Researcher: The target is cytochrome C from Sphingomonas: MTRGLPTIIMLLAGTAAVAGGINDVIATRQAHYREIGKAFKAINDQLKSDSPDLAVIRANAPVVERLARQQGKENWFPAGSQAGQGLQTSAKPAIWQNRADFEAKRADFLRAAAGYTAITGRGDVAAIGAATATIGKTCKGCHESYRDQDRS

The starting binder is: SVEEIKKTLDEYKSILEKLKEKKPPEEVNKIANKYFKELEKMVEEDGASVKLELKLFDFMFAIDELQGFNDIF

Here is the predicted structure of the unmutated complex.
């Protein structure tokens, strides 16, 4: 494992992990989750407003659904990418200790986000709210078990 | 369900208490005060609802921002 390599290519995804080392894998994973979080927050903020802007919701739902599908096809959590040893990550070693449960929770996110683009496209705010809440519950489920919350 | 929501609030309380070890208690208390009273009131008046779930996610985002990152993992 090459520590302290300064080159992190934020635009690389997927197979770059081996070529760029473990820090590139971590940075790419974090960029994916930042994109999910930003899109989900934008939708959540609209749903809480008095007059939700469906254009904002419709622009962001495909991002959530696409990345949920991508995380289902790709290994964003290869061995060696856990918190500790100076790595800048909140991914707990428990992920690798309880891998089957972690994968089940990733599958829950994929299932909850499946069809999100279509639901938001229909424009029924109540249905969008219900789908959004279901997705959010899967995010919380994974964070509770597998995210190191002491990182400063 | 209401029970799951109450469990989530208890977990967030625990997280915020641990954060006082690393963050100014005043900042931690601002977030705690903003969310706990309103969420507990919503649970009592409305029970489990989509509005309550969305407010919980808003709280989760505020905790993440206090920790100084928006990234997960």

Modeller: All the structures here are modelled, so every effect on binding is a prediction, not a measurement.

Researcher: The first mutant is I15R. In the binder's first helix, I15 rests against the target's Q149. What does arginine do?

Modeller: Computed binding goes up, and this mutant becomes the incumbent. R15 finds no stable partner, but the binder's E40 gains a salt bridge to the target's K140. The benefit may be indirect, since the arginine's own contacts don't explain it.

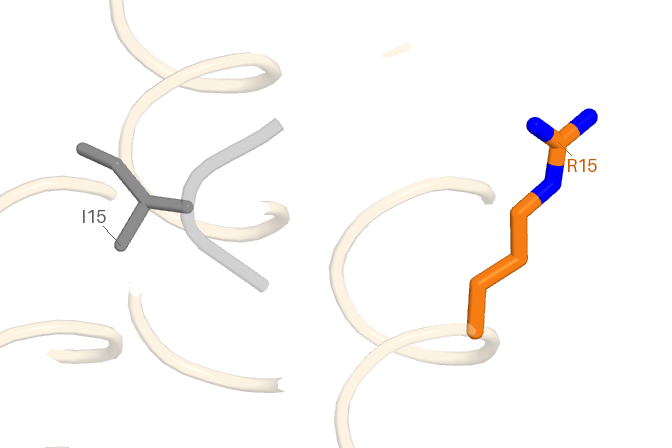
I15R, with the old binder laid onto the new pose and no target residue near enough to draw; in close-ups, old side chains are gray, new ones orange and target residues blue. These views use one predicted model apiece and draw its polar contacts as dashes; the description keeps to bonds found in a majority of the models.

Researcher: Next is E26S/L56D/F61V. E26, in helix 2, has no lasting target contact. In helix 3, L56 grazes the target's K140, and F61 lies against its F40, K41 and N44.

Modeller: The modelled interface deteriorates sharply, leaving no reliable binding arrangement. Losing the aromatic ring at 61 is a plausible cause, as is putting a charge in place of L56, but their effects can't be separated.

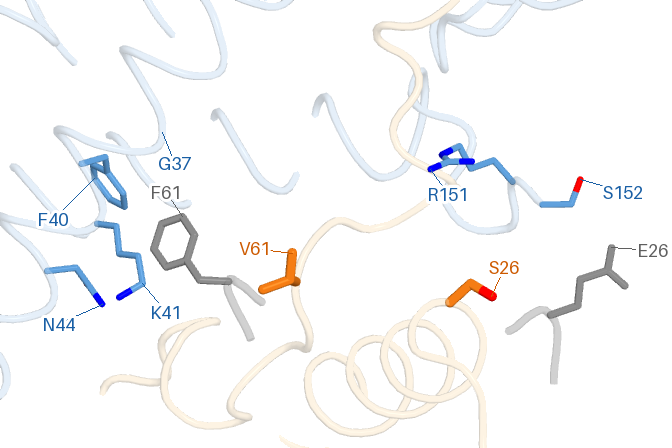
F61V and E26S laid onto the earlier design's pose, with target residues including F40, K41, N44 and R151.

Researcher: What about E26D/Q67E/D71S? E26 has no partner, Q67 at the end of helix 3 brushes the target's Q149 and R151, and D71 in the binder's tail touches Q30 and pairs with R34.

Modeller: The predicted effect is negative. D26 and S71 make only glancing contacts, and E67 holds none. The lost salt bridge to R34 could contribute, though any of the substitutions might be responsible.

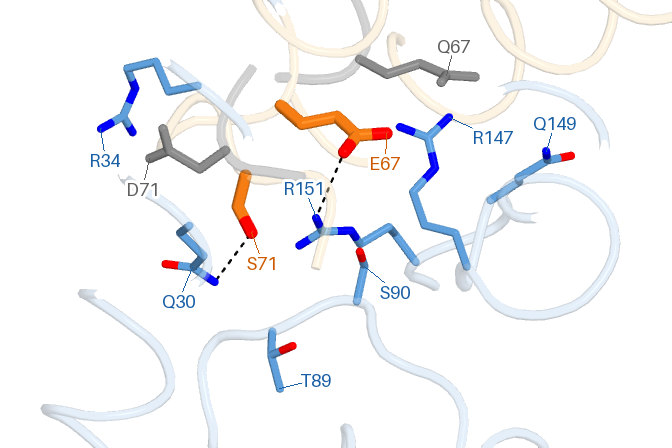
D71S and Q67E, with target residues including Q30, R34, Q149 and R151.

Researcher: M60V changes a helix 3 methionine that only skims the target's K140 and H143.

Modeller: Computed binding goes down steeply, and the binder can't be placed with confidence. Such light contacts don't account for that. Valine is short and branches near the backbone, which suits helices poorly, so it may disturb the helix that carries much of the interface.

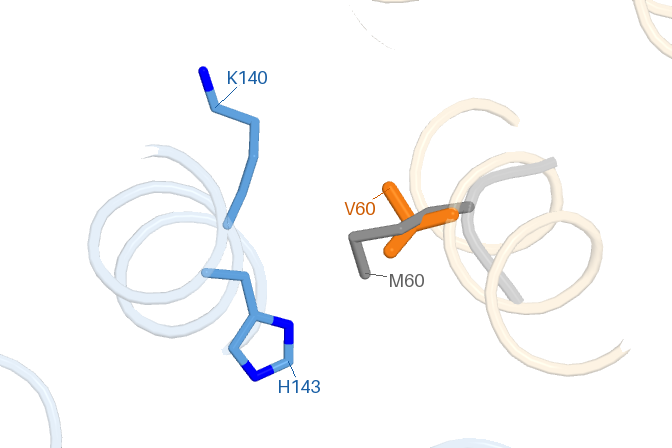
M60V beside the target's K140 and H143.

Researcher: And F69R? This tail phenylalanine makes only faint contact with the target's R151.

Modeller: The modelled interface improves greatly, making this the incumbent. R69 hydrogen-bonds to the target's S90 and to the backbone of D148, Q149 and R151. Arginine's guanidinium group offers several hydrogen-bond donors, so it probably fastens the tail to these target loops, outweighing the nearby positive charge of R147.

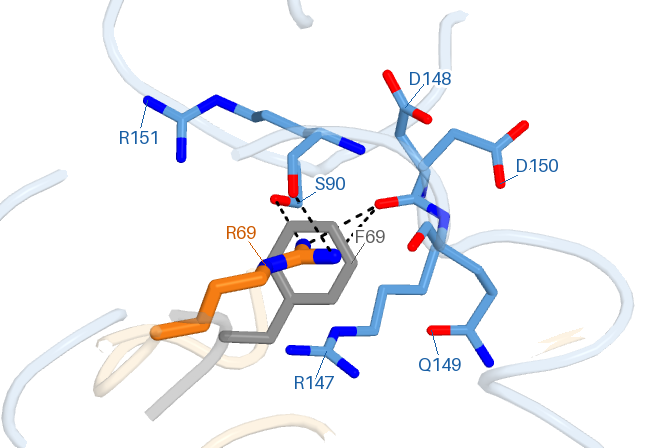
F69R with the target's S90 and residues R147 through R151.

Researcher: L52A/E53Y/M60E falls entirely in helix 3. L52 has no regular contact, E53 leans on the target's K137, and M60 still skims K140 and H143.

Modeller: Computed binding goes up, and all three substitutions are carried forward. A52 stays clear of the target, Y53 keeps the contact with K137, and E60 forms a hydrogen bond to H143 and a salt bridge to R147. Unlike valine, glutamate suits a helix and complements these polar neighbours. That is an attractive explanation, but E60 isn't tested alone.

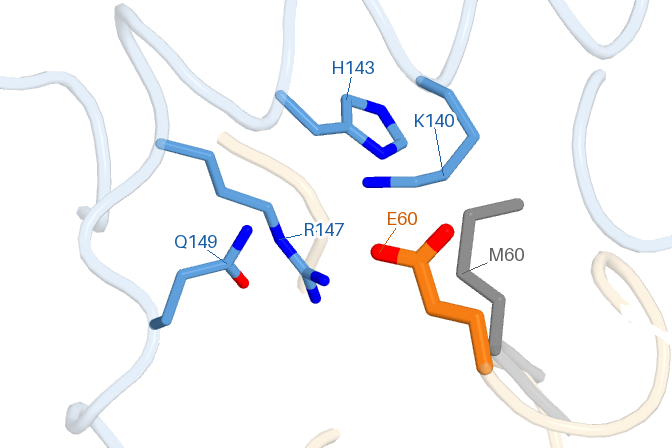
M60E with the target's K140, H143, R147 and Q149.

Researcher: Now R15W/L54N/I72M. In the incumbent, R15 hydrogen-bonds to the target's Q149. L54, in helix 3, nestles among N44, L47, K48 and T132, while the tail's I72 sits against Y33 and H143.

Modeller: The predicted effect is strongly negative. W15 still reaches Q149, and M72 keeps isoleucine's partners. N54 retains N44, including a hydrogen bond from the binder's backbone, but loses L47, K48 and T132. A polar amide probably fills this site less well than leucine, although the other substitutions may share the cost.

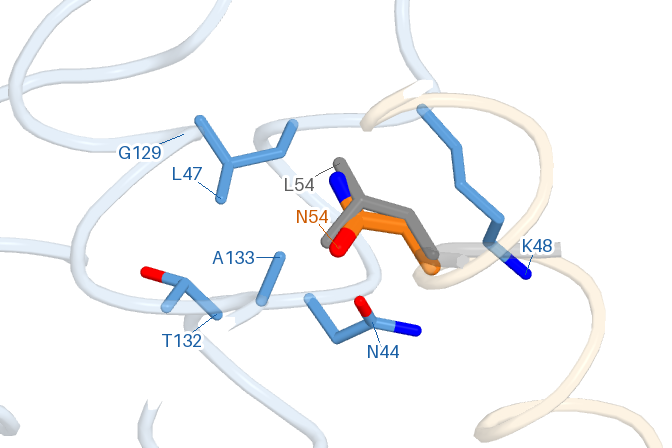
L54N with target residues including N44, L47, K48 and T132.

Researcher: G68S adds a side chain at the start of the tail, where glycine has no persistent target contact.

Modeller: Computed binding is essentially unchanged, so the incumbent keeps G68. Serine doesn't engage the target either, and there seems to be room for a small side chain.

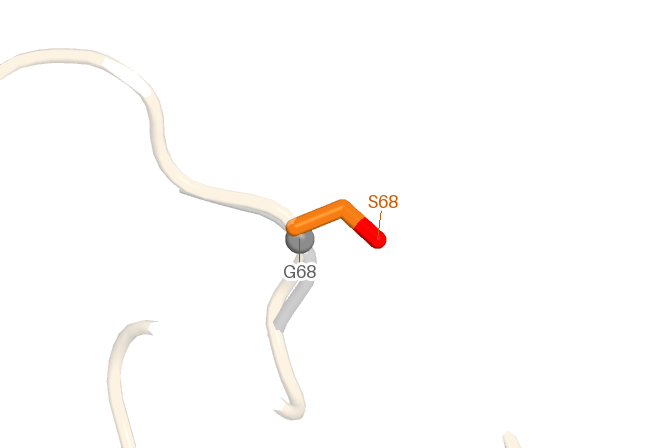
G68S, with no target residue near enough to draw.

Researcher: How does D71M fare? D71 now touches the target's Q30, hydrogen-bonds to S90 and forms a salt bridge with R151, while its backbone bonds to R147.

Modeller: The predicted effect is neutral, and D71 stays. M71 preserves the backbone bond and lies against R147 and Q149, while the neighbouring binder residue I72 gains backbone hydrogen bonds to S90. These may offset the lost polar contacts, suggesting that a negative charge here is dispensable.

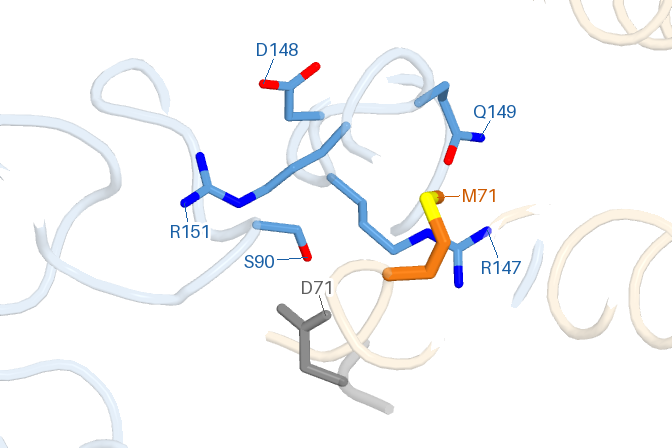
D71M, with the old binder laid onto the new pose and target residues including S90, R147, Q149 and R151.

Researcher: R69M replaces the tail arginine that bonds to the target's S90 and the backbone of D148, Q149 and R151.

Modeller: Computed binding goes down by a wide margin. M69 has no stable hold on the target. Methionine is long and flexible too, but lacks arginine's hydrogen-bond donors, so reach alone appears insufficient.

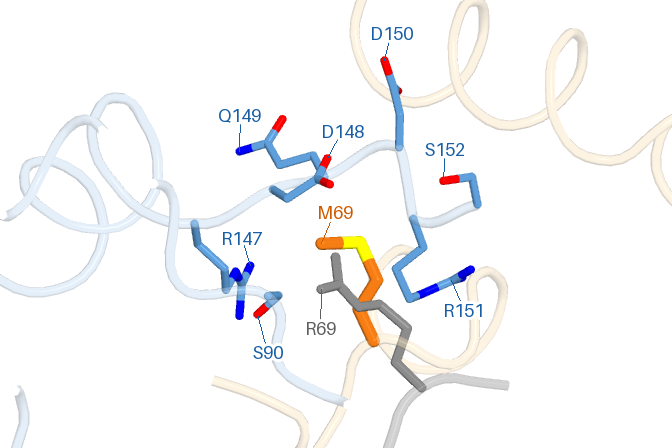
R69M with the target's S90 and residues R147 through S152.

Researcher: Then F61N, by itself. The helix 3 ring covers the target's G37, F40 and K41.

Modeller: The modelled interface deteriorates badly, and N61 keeps none of those contacts. Glycine leaves space on the target helix, flanked by an aromatic ring and a lysine's hydrocarbon stem, which a large nonpolar side chain can presumably fill and asparagine cannot. That also fits the earlier mutant containing F61V.

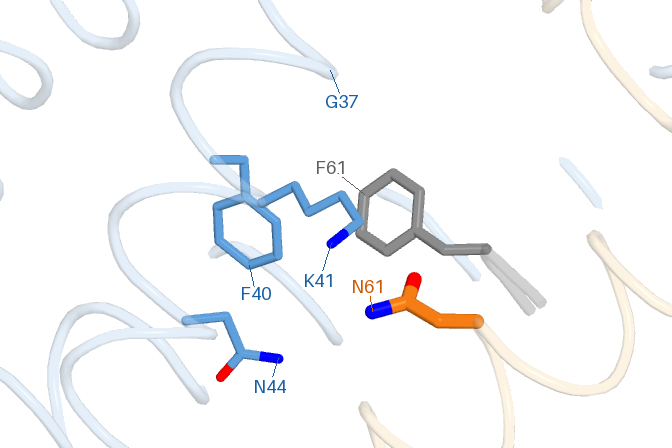
F61N with the target's G37, F40, K41 and N44.

Researcher: Y12R changes a helix 1 tyrosine that just reaches the target's K140.

Modeller: The modelled interface holds about level, and the incumbent stands. R12 has no consistent target contact, while the binder's E4 picks up a salt bridge to K140. Position 12 looks peripheral.

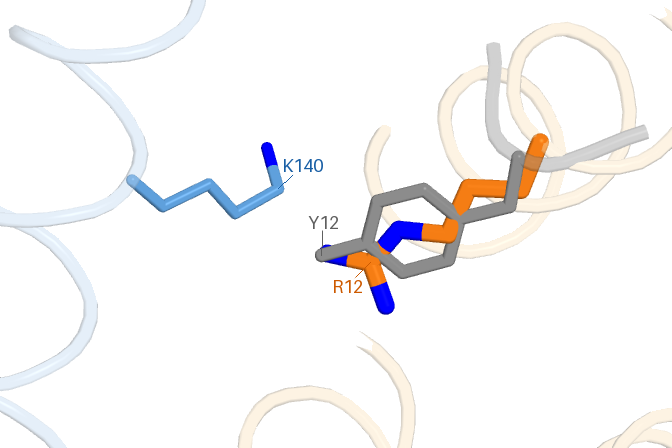
Y12R near the target's K140.

Researcher: R69L puts leucine in place of the arginine linking the target's S90 with the loop from D148 to R151.

Modeller: The predicted effect is heavily negative. L69 finds no lasting partner, and the binder shifts on the target. Together with phenylalanine and methionine, this suggests that the site rewards hydrogen bonding far more than hydrophobic bulk.

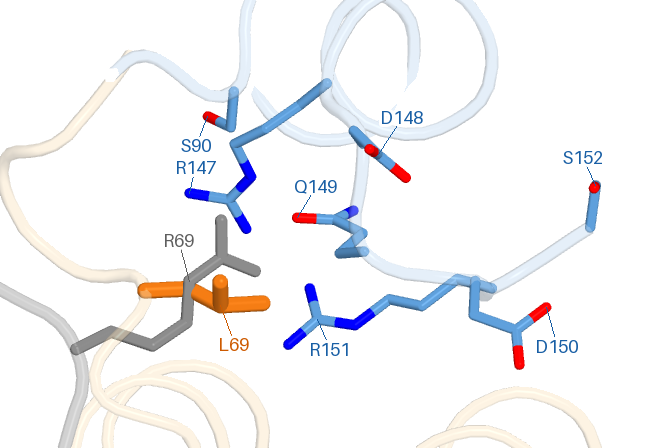
R69L with the target's S90 and residues R147 through S152.

Researcher: What about R15K? It keeps the charge of the helix 1 arginine, which rests on and hydrogen-bonds to the target's Q149, close to R147.

Modeller: Computed binding goes down. K15 has no steady partner, and the binder's K18 loses its salt bridge to the target's D150. Positive charge alone seems inadequate. Arginine's longer, broader side chain may help seat this helix, though its original benefit came without direct contact.

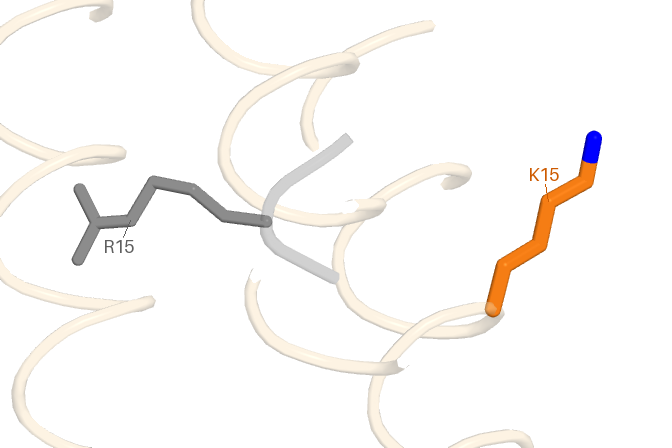
R15K, with the old binder laid onto the new pose and no target residue near enough to draw.

Researcher: Consider D58F/D71S/F73Y. D58, in helix 3, pairs with the target's K48 near D45, and D71 bonds to S90 and R151. The terminal F73 is enclosed by R29, Y33, F77, A91, H143, Y146 and R147.

Modeller: The modelled interface deteriorates severely, and no trustworthy arrangement emerges. Phenylalanine at 58 cannot form the salt bridge, and tyrosine's hydroxyl may not fit the pocket at 73. D71S also appeared in an earlier mutant with lower predicted binding, so no single substitution can be blamed.

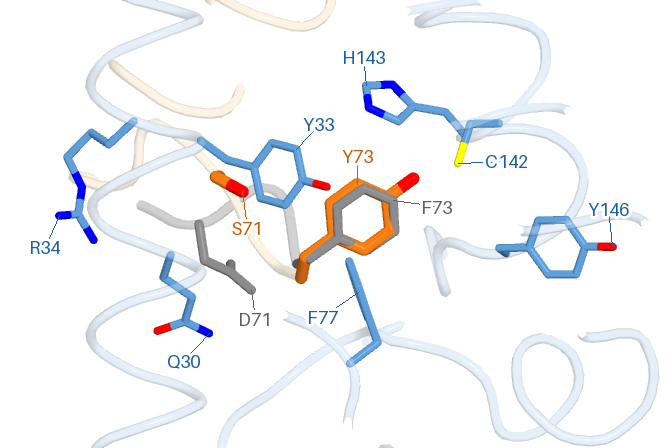
F73Y and D71S, with target residues including Y33, R34, F77, H143 and Y146.

Researcher: Next, L54S/R69Y/I72W. L54 sits among the target's N44, L47, K48 and T132, R69 bonds to S90 and the loop around Q149, and I72 lies against Y33 and H143.

Modeller: The predicted effect is negative and large. S54 keeps N44 and K48 but loses L47 and T132, and Y69 merely rests on R151. W72 spreads further, reaching the target's I36 and G37, so a wider contact need not mean a better design. The missing arginine is a likely contributor, given the single substitutions at 69.

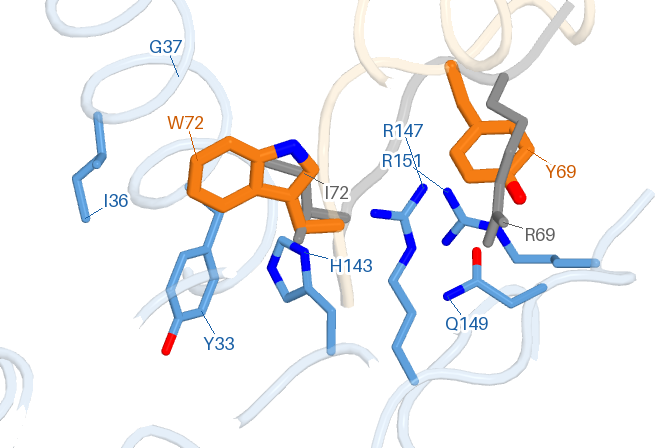
R69Y and I72W, with target residues including Y33, I36, G37, H143 and R151.

Researcher: Which design comes out best overall?

Modeller: The incumbent carrying I15R/L52A/E53Y/M60E/F69R, with a confidently modelled interface and computed binding far above the start: SVEEIKKTLDEYKSRLEKLKEKKPPEEVNKIANKYFKELEKMVEEDGASVKAYLKLFDFEFAIDELQGRNDIF

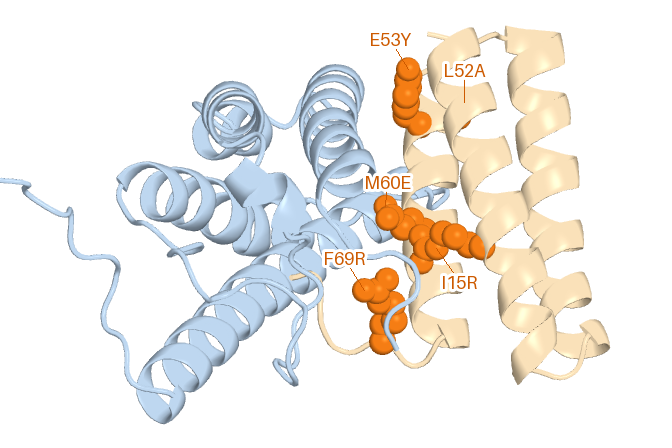
The whole final complex, with the target pale blue, the binder pale orange and side chains that differ from the start as orange spheres.

Researcher: What does this target want from a binder?

Modeller: The predictions favor nonpolar packing along helix 3 and a tail anchored by hydrogen bonds. The clearest preferences are arginine at binder position 69, bonding to the target's S90 and the backbone around Q149, and phenylalanine at 61, covering G37, F40 and K41. At 15, arginine beats isoleucine and lysine.

Other features are modelled but not isolated. The binder's L54 packs by the target's L47, F57 by F40 and G136, I72 by Y33, and F73 in an aromatic pocket. The acidic D58 meets the target's K48, while E60 and D64 meet R147. Binder positions 12, 68 and 71 each tolerate a substitution.

The predictions argue against nonpolar side chains at 69, a small polar one at 61 and valine at 60. Less certainly, they discourage polar replacements for L54 and disturbing D58 or F73.